Mutating a minibinder against a DUF1801 domain-containing protein

The starting design is a 70-residue minibinder that lays its second and third helices against strands and loops of a DUF1801 domain-containing protein from Boseongicola sp. Every structure and effect here comes from computational prediction, not measurement.

Target: MVKYTAETPQAYLSELDEDWRKERLLAIRAIIQDTVPELSEGIAYGMLGFERDGSVFCHLNAQRAFVGLYLGDVARLDPDGELTSDLNVGKGCIRVRKSDDLDVLRTLIELKADLPDDTGGC

Starting design: SLVTKLEVLRAKAKKLGEYTLAYLISLFLSSALRIENGELDGKISKEVEEEIEDMIEVFTAEIEKKAAAQ

Predicted starting complex, target first:
């Protein structure tokens, strides 16, 4: 069930079902915050939103079948597709499944942190 | 179709000056186009369809809220 009524990150996290999606979401949230500690966390569009200097860095939420990490144009981060070869990748997102390797996500977040902020995708 | 619904929502978001929202909608529009073009495996396609359907509800509600605030 999509959680789109929460007004704060704390409310969003407390309302998540206690399952593998919450565990993975919390792990990814920790990776984001550890890697880019200057990000401001909030709620936007039913998702955790992370911003730097007023620009969107990413969004993160628990979808019905996966945890969605919405990073923007993934091809800018992994143009050869080698980092993400075993992941479910959309244009601007990674659909994180129960058994996916999270270390790749840390690498992608590090790469994005070194890019200029943008709010545009395709 | 999901593509048509997302295109309408993106246009409305842009008209409201909600460019971050329009950007997010574009990410899901890309996925909807992949589904329409038969580019996703059947199980993954169903999961992505569910993602898009849920996010359309979220985006619709957000657009209605922003429109009412203007």
């Amino acid at each position: 069930m999509v959680k789109y009524t929460a007004e704060t990150p704390q409310a969003y996290l407390s309302e998540l079902d206690e399952d593998w999606r919450k565990e993975r979401l919390l792990a990814i949230r920790a990776i984001i915050q550890d890697t880019v500690p200057e990000l401001s966390e909030g709620i936007a569009y039913g998702m955790l939103g992370f911003e730097r200097d007023g620009s969107v860095f990413c969004h993160l939420n628990a979808q019905r079948a996966f945890v969605g990490l919405y990073l923007g144009d993934v091809a800018r981060l992994d143009p050869d597709g080698e980092l993400t070869s075993d992941l479910n990748v959309g244009k601007g997102c990674i659909r994180v499944r129960k058994s996916d390797d999270l270390d790749v996500l840390r690498t992608l977040i590090e790469l994005k942190a070194d890019l200029p902020d943008d709010t545009g995708g395709c | 179709s999901l593509v048509t619904k997302l295109e309408v929502l993106r246009a409305k978001a842009k008209k409201l000056g909600e460019y971050t929202l329009a950007y997010l909608i574009s990410l899901f529009l890309s996925s909807a186009l992949r589904i329409e073009n038969g580019e996703l495996d059947g199980k993954i396609s169903k999961e992505v369809e569910e993602e898009i359907e849920d996010m359309i509800e979220v985006f619709t509600a957000e657009i209605e809220k922003k429109a009412a605030a203007q």

On helix 2, binder L24, L27 and F28 cover target Y45, M47, Y70 and G92. On helix 3, binder E50 and D54 meet target R64, while E51 pairs with target R95.

The first variant is L27I, at a leucine resting on target G92. Its predicted effect is to strengthen binding. The isoleucine keeps that contact and adds target Y70 and C93, while binder Y23 reaches target G72. Branching nearer the backbone probably fits this surface better. L27I is carried forward in the running best.

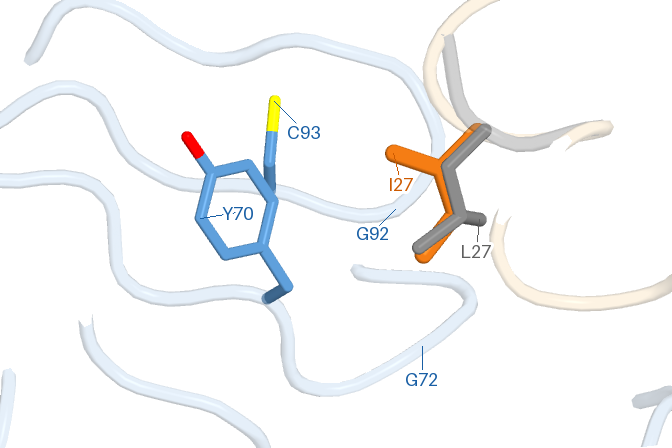
L27I, with the old side chain in gray, the new one in orange, and target Y70, G72, G92 and C93 in blue. Each close-up shows one of several predicted models, with close polar atoms joined by dashes; the description keeps to bonds found in a majority of the models.

L24H and E50N change a leucine lying on target Y45 and M47 and a glutamate that touches target R64 and hydrogen bonds to it through the backbone. Placed in the running best, they shift predicted binding very unfavorably. The binder moves, H24 leaves target M47 and hydrogen bonds to target H59, and N50 stays against the arginine. Added polarity at 24 or lost charge at 50 could be responsible.

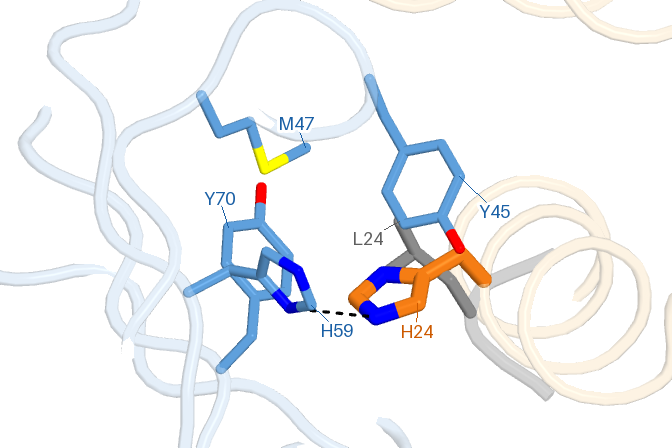
L24H with target Y45, M47, H59 and Y70.

E50A alone trims the glutamate beside target R64. Relative to the running best, this variant greatly reduces modelled binding. The alanine makes no lasting target contact, and binder L24 slips off target M47. A long acidic side chain seems to matter beside the positively charged arginine.

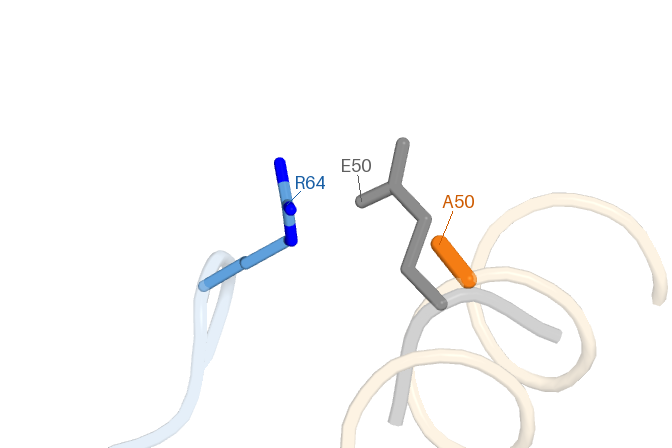
E50A with target R64.

L24Q replaces the leucine on target Y45 and M47, and R34Y replaces an arginine that hydrogen bonds to the backbone of target V89, near the like-charged target R95. Together they are expected to weaken binding. Q24 adds a hydrogen bond to target H59, Y34 finds no stable partner, and binder I27 loses target C93. A polar amide may suit the hydrophobic patch poorly, though the two effects cannot be separated.

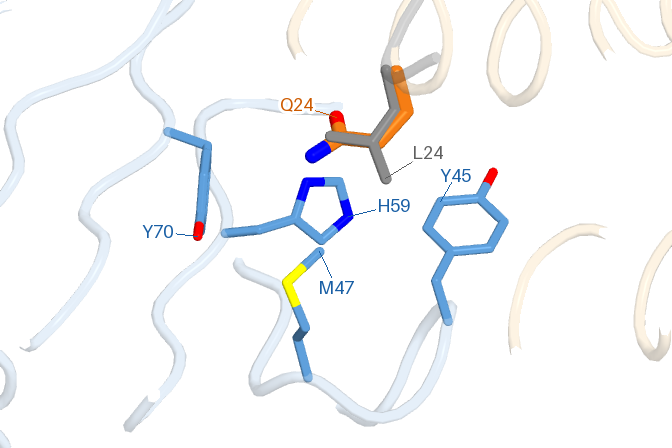
L24Q with target Y45, M47, H59 and Y70.

M55H alters a helix 3 methionine that leans on target M47. In the running best, it moves computed binding unfavorably. The histidine hydrogen bonds to target Y4 instead, and binder E50 loses its backbone bond to target R64. The new polar contact apparently does not repay the lost hydrophobic one.

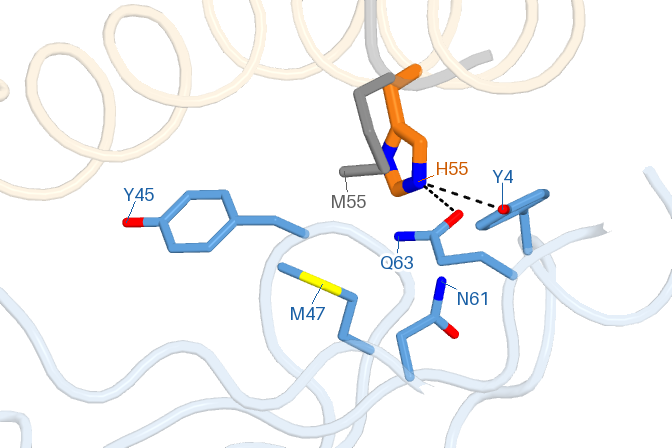
M55H with target Y4, Y45, M47, N61 and Q63.

F28H and E50Y change the residues against target Y70 and R64, respectively. Compared with the running best, the variant lowers predicted binding. Both new rings keep those partners, but binder Y23 and L24 lose some packing. The missing charge at 50 is again a plausible cause, as is the more polar ring at 28.

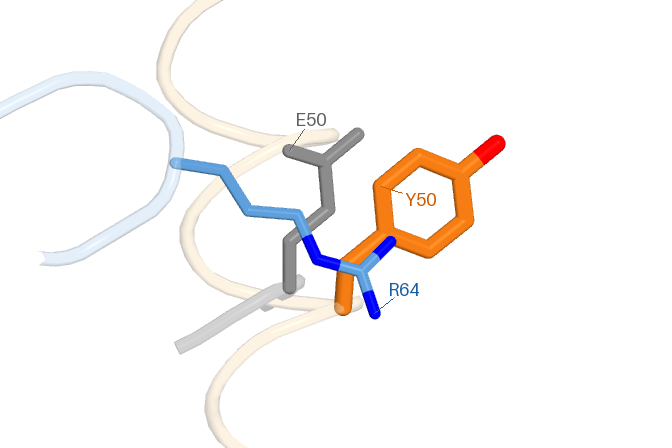
E50Y with target R64.

L24F enlarges the leucine on target Y45 and M47, while L33E changes a helix 2 residue with no consistent target contact. The pair is predicted to strengthen binding. F24 extends to target H59 and Y70, and E33 stays off the interface. The ring may fill the patch more fully, or the added negative charge may suit this basic site. Both mutations are carried forward.

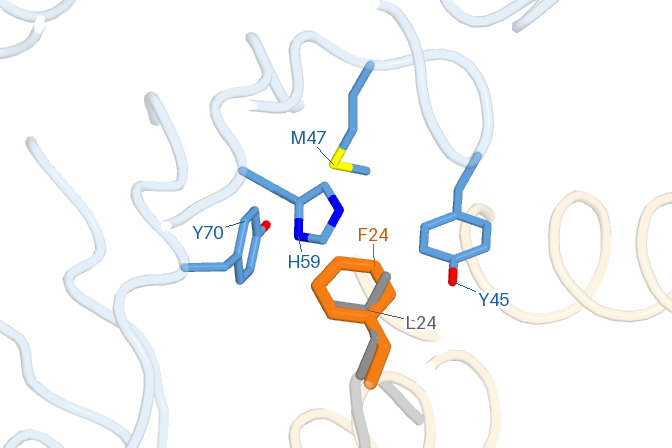
L24F with target Y45, M47, H59 and Y70.

F24P replaces that ring, and E51S shortens a glutamate that touches target Q63 and F66, hydrogen bonds to target Y70 and pairs with target R95. Introduced into the running best, they shift modelled binding sharply downward. Both positions lose target Y70, and S51 hydrogen bonds to target Q63 but cannot form a salt bridge. Proline, lacking a backbone amide hydrogen, may also strain helix 2.

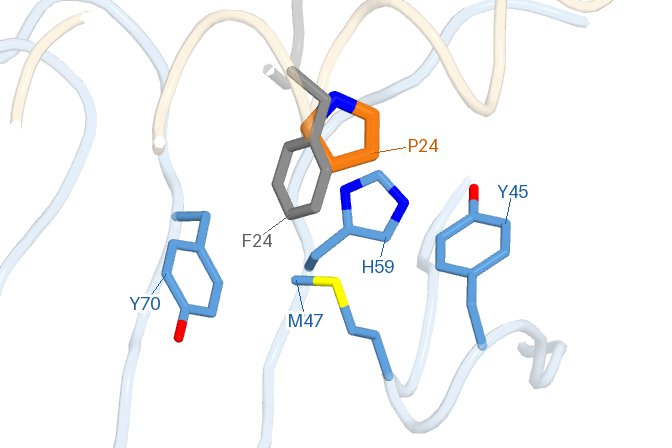
F24P with target Y45, M47, H59 and Y70.

D54E lengthens the aspartate that forms a salt bridge with target R64. Against the running best, the variant reduces expected binding. E54 keeps the bridge and reaches target K3 and Y4, while binder V48 and E51 lose contacts with target R95. Since the charge is unchanged, the extra length probably disturbs how helix 3 sits.

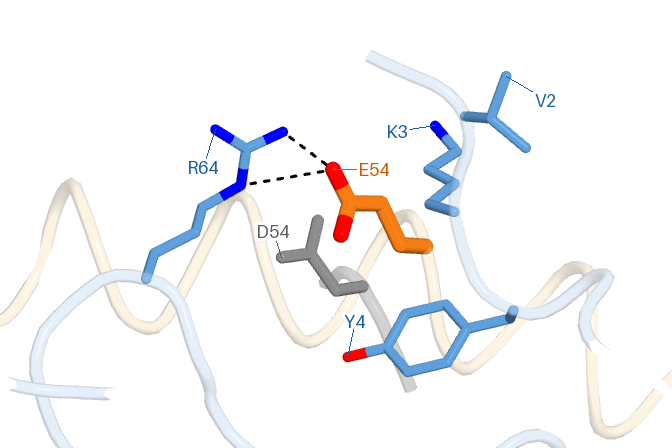
D54E with target V2, K3, Y4 and R64.

F24L and E50A replace the ring spanning target Y45, M47, H59 and Y70 and the glutamate against target R64. Their computed effect is to weaken binding. L24 touches only target Y45 and H59, and A50 holds the arginine through its backbone alone. The earlier E50A result makes the alanine the likelier cause.

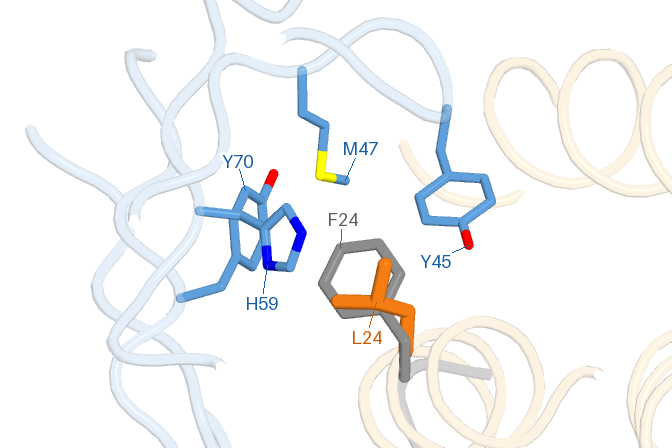
F24L with target Y45, M47, H59 and Y70.

F24V puts a small side chain in place of the same ring, and D54N neutralizes the aspartate paired with target R64. Added to the running best, they shift predicted binding unfavorably. V24 reaches only target Y45, and N54 trades the salt bridge for a hydrogen bond to target Q63. Either loss could explain the drop.

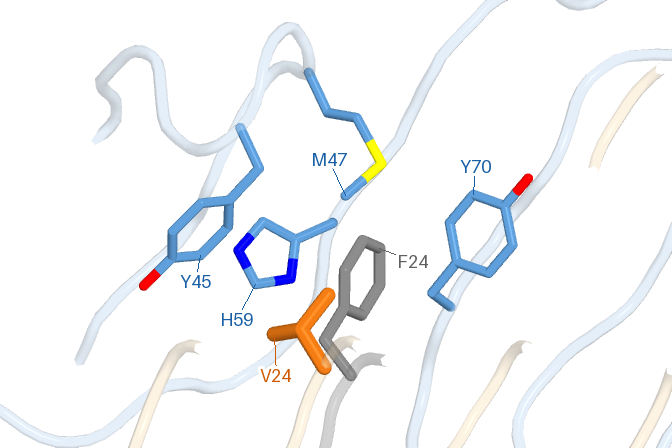
F24V with target Y45, M47, H59 and Y70.

F24V next comes with V58Y, at a helix 3 valine sitting against target Y4 and Y45. Relative to the running best, this variant greatly reduces predicted binding. No reliable bound arrangement emerges, so contacts cannot explain the result.

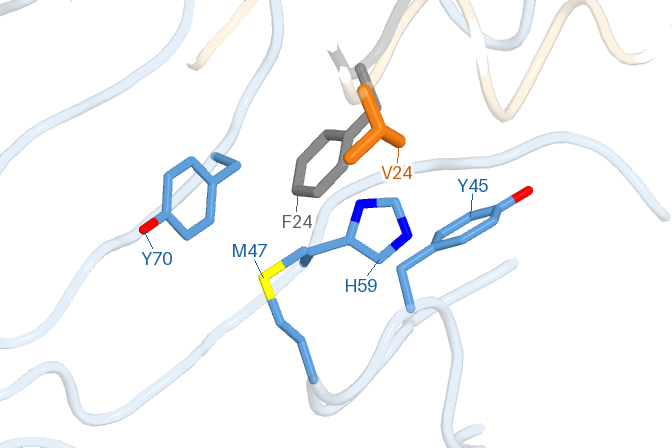
F24V with target Y45, M47, H59 and Y70.

I44T and E47Q change a helix 3 isoleucine that grazes target N88 and a glutamate lying on target A65 and F66. They leave modelled binding about as it is. T44 has no persistent partner, Q47 hydrogen bonds to the backbone of target R64, and binder E51 loses target F66 and Y70. Gains and losses may cancel, and the variant is set aside.

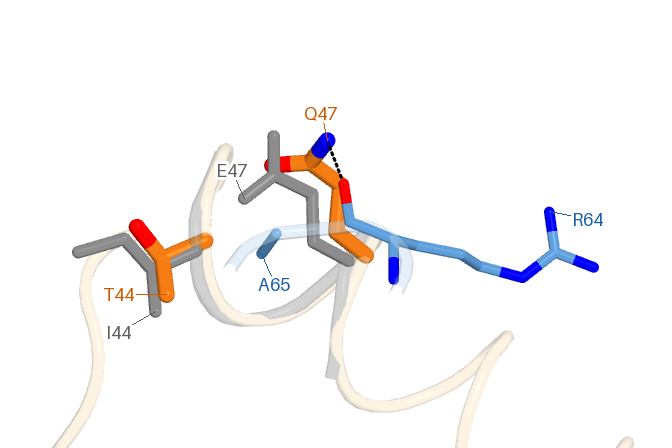
E47Q and I44T with target R64 and A65, the old binder overlaid on the new pose.

Y23E replaces a helix 2 tyrosine resting on target G121. Placed in the running best, it shifts predicted binding favorably. The glutamate touches target T119 and hydrogen bonds to the backbone of target G120, which may secure the target's C-terminal tail. Binder E51 loses its salt bridge to target R95, suggesting that this pairing is dispensable. Y23E is carried forward.

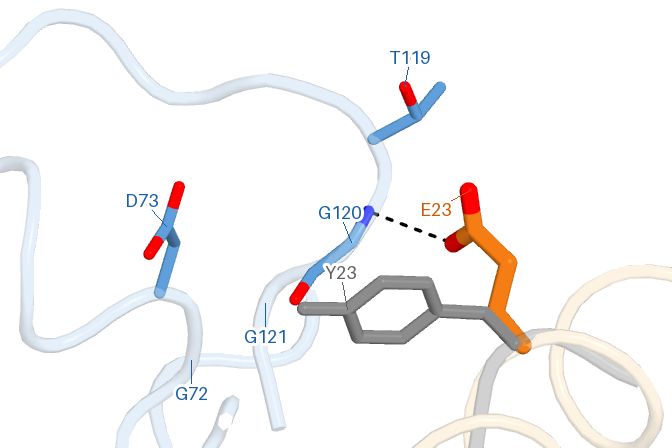
Y23E with target G72, D73, T119, G120 and G121.

D54N, now alone, removes the charge that pairs with target R64. Compared with the running best, the variant reduces computed binding. N54 settles against target V2, and the arginine also loses its salt bridge with binder E53 and its bond to the backbone of binder E50. The aspartate seems to organize this whole cluster.

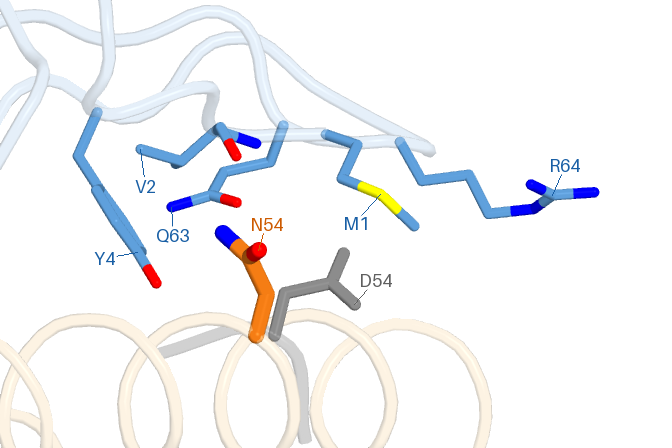
D54N with target M1, V2, Y4, Q63 and R64.

F24L alone replaces the ring, which now touches target Y45, M47, H59, Y70 and C122. It leaves expected binding essentially unchanged. Leucine keeps all but target H59, so a large hydrophobic residue appears sufficient, and the earlier gain from L24F with L33E need not come from the ring. F24 stays.

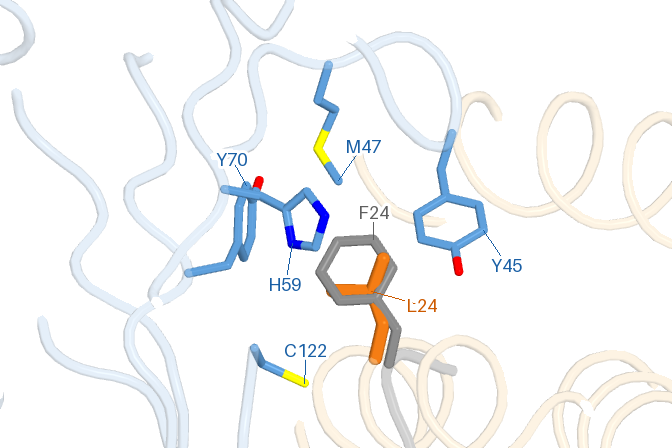
F24L with target Y45, M47, H59, Y70 and C122.

R34H and I44T change an arginine now only brushing target V89 and G90 and the isoleucine against target N88. In the running best, they move predicted binding favorably. T44 hydrogen bonds to target N88, while H34 makes no regular contact. The new bond may help, as may less positive charge near target R95, but neither mutation is tested alone. Both are kept.

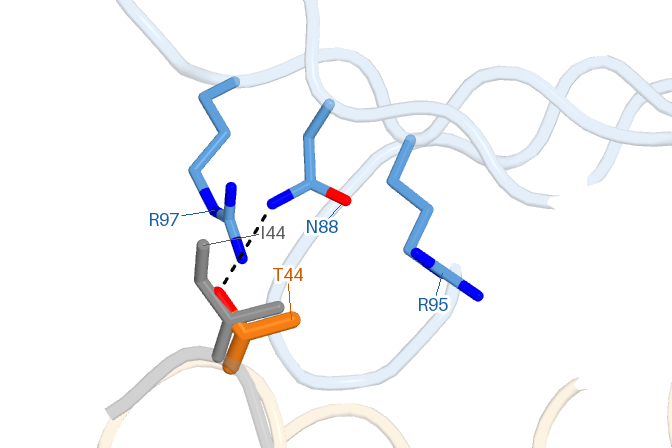
I44T with target N88, R95 and R97.

The overall best design carries Y23E, L24F, L27I, L33E, R34H and I44T. Its interface is modelled with confidence, and its predicted binding is far better than the starting design's.

Final design: SLVTKLEVLRAKAKKLGEYTLAEFISIFLSSAEHIENGELDGKTSKEVEEEIEDMIEVFTAEIEKKAAAQ

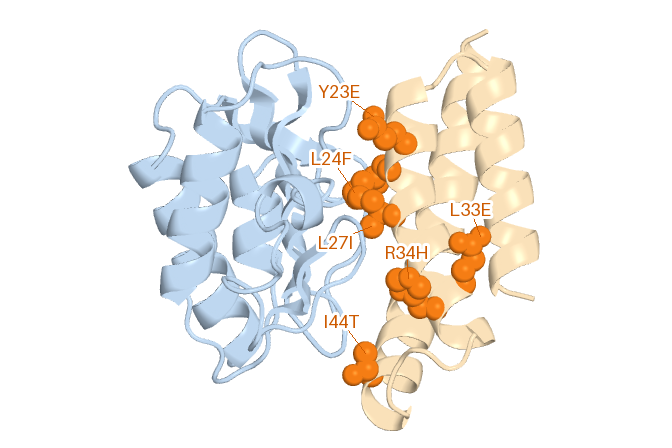
The final complex, with the target in pale blue, the binder in pale orange and side chains that differ from the start as orange spheres.

The predictions favor a hydrophobic center over target Y45, M47 and Y70, with phenylalanine or leucine at binder position 24, isoleucine at 27 and methionine at 55. Around it they favor acids: binder E50 and the short D54 beside target R64, and E23 against the target's tail. Binder T44, facing target N88, is supported only together with H34, and E33 only together with F24.

They argue against removing the charge at binder 50 or 54, lengthening 54, or placing histidine at 55. Polar, small or proline residues at 24 and the tested replacements of binder F28, E51 and V58 also fare poorly, though only paired mutations show this. On this target, a new hydrogen bond is not expected to make up for lost central packing or a broken salt bridge to target R64.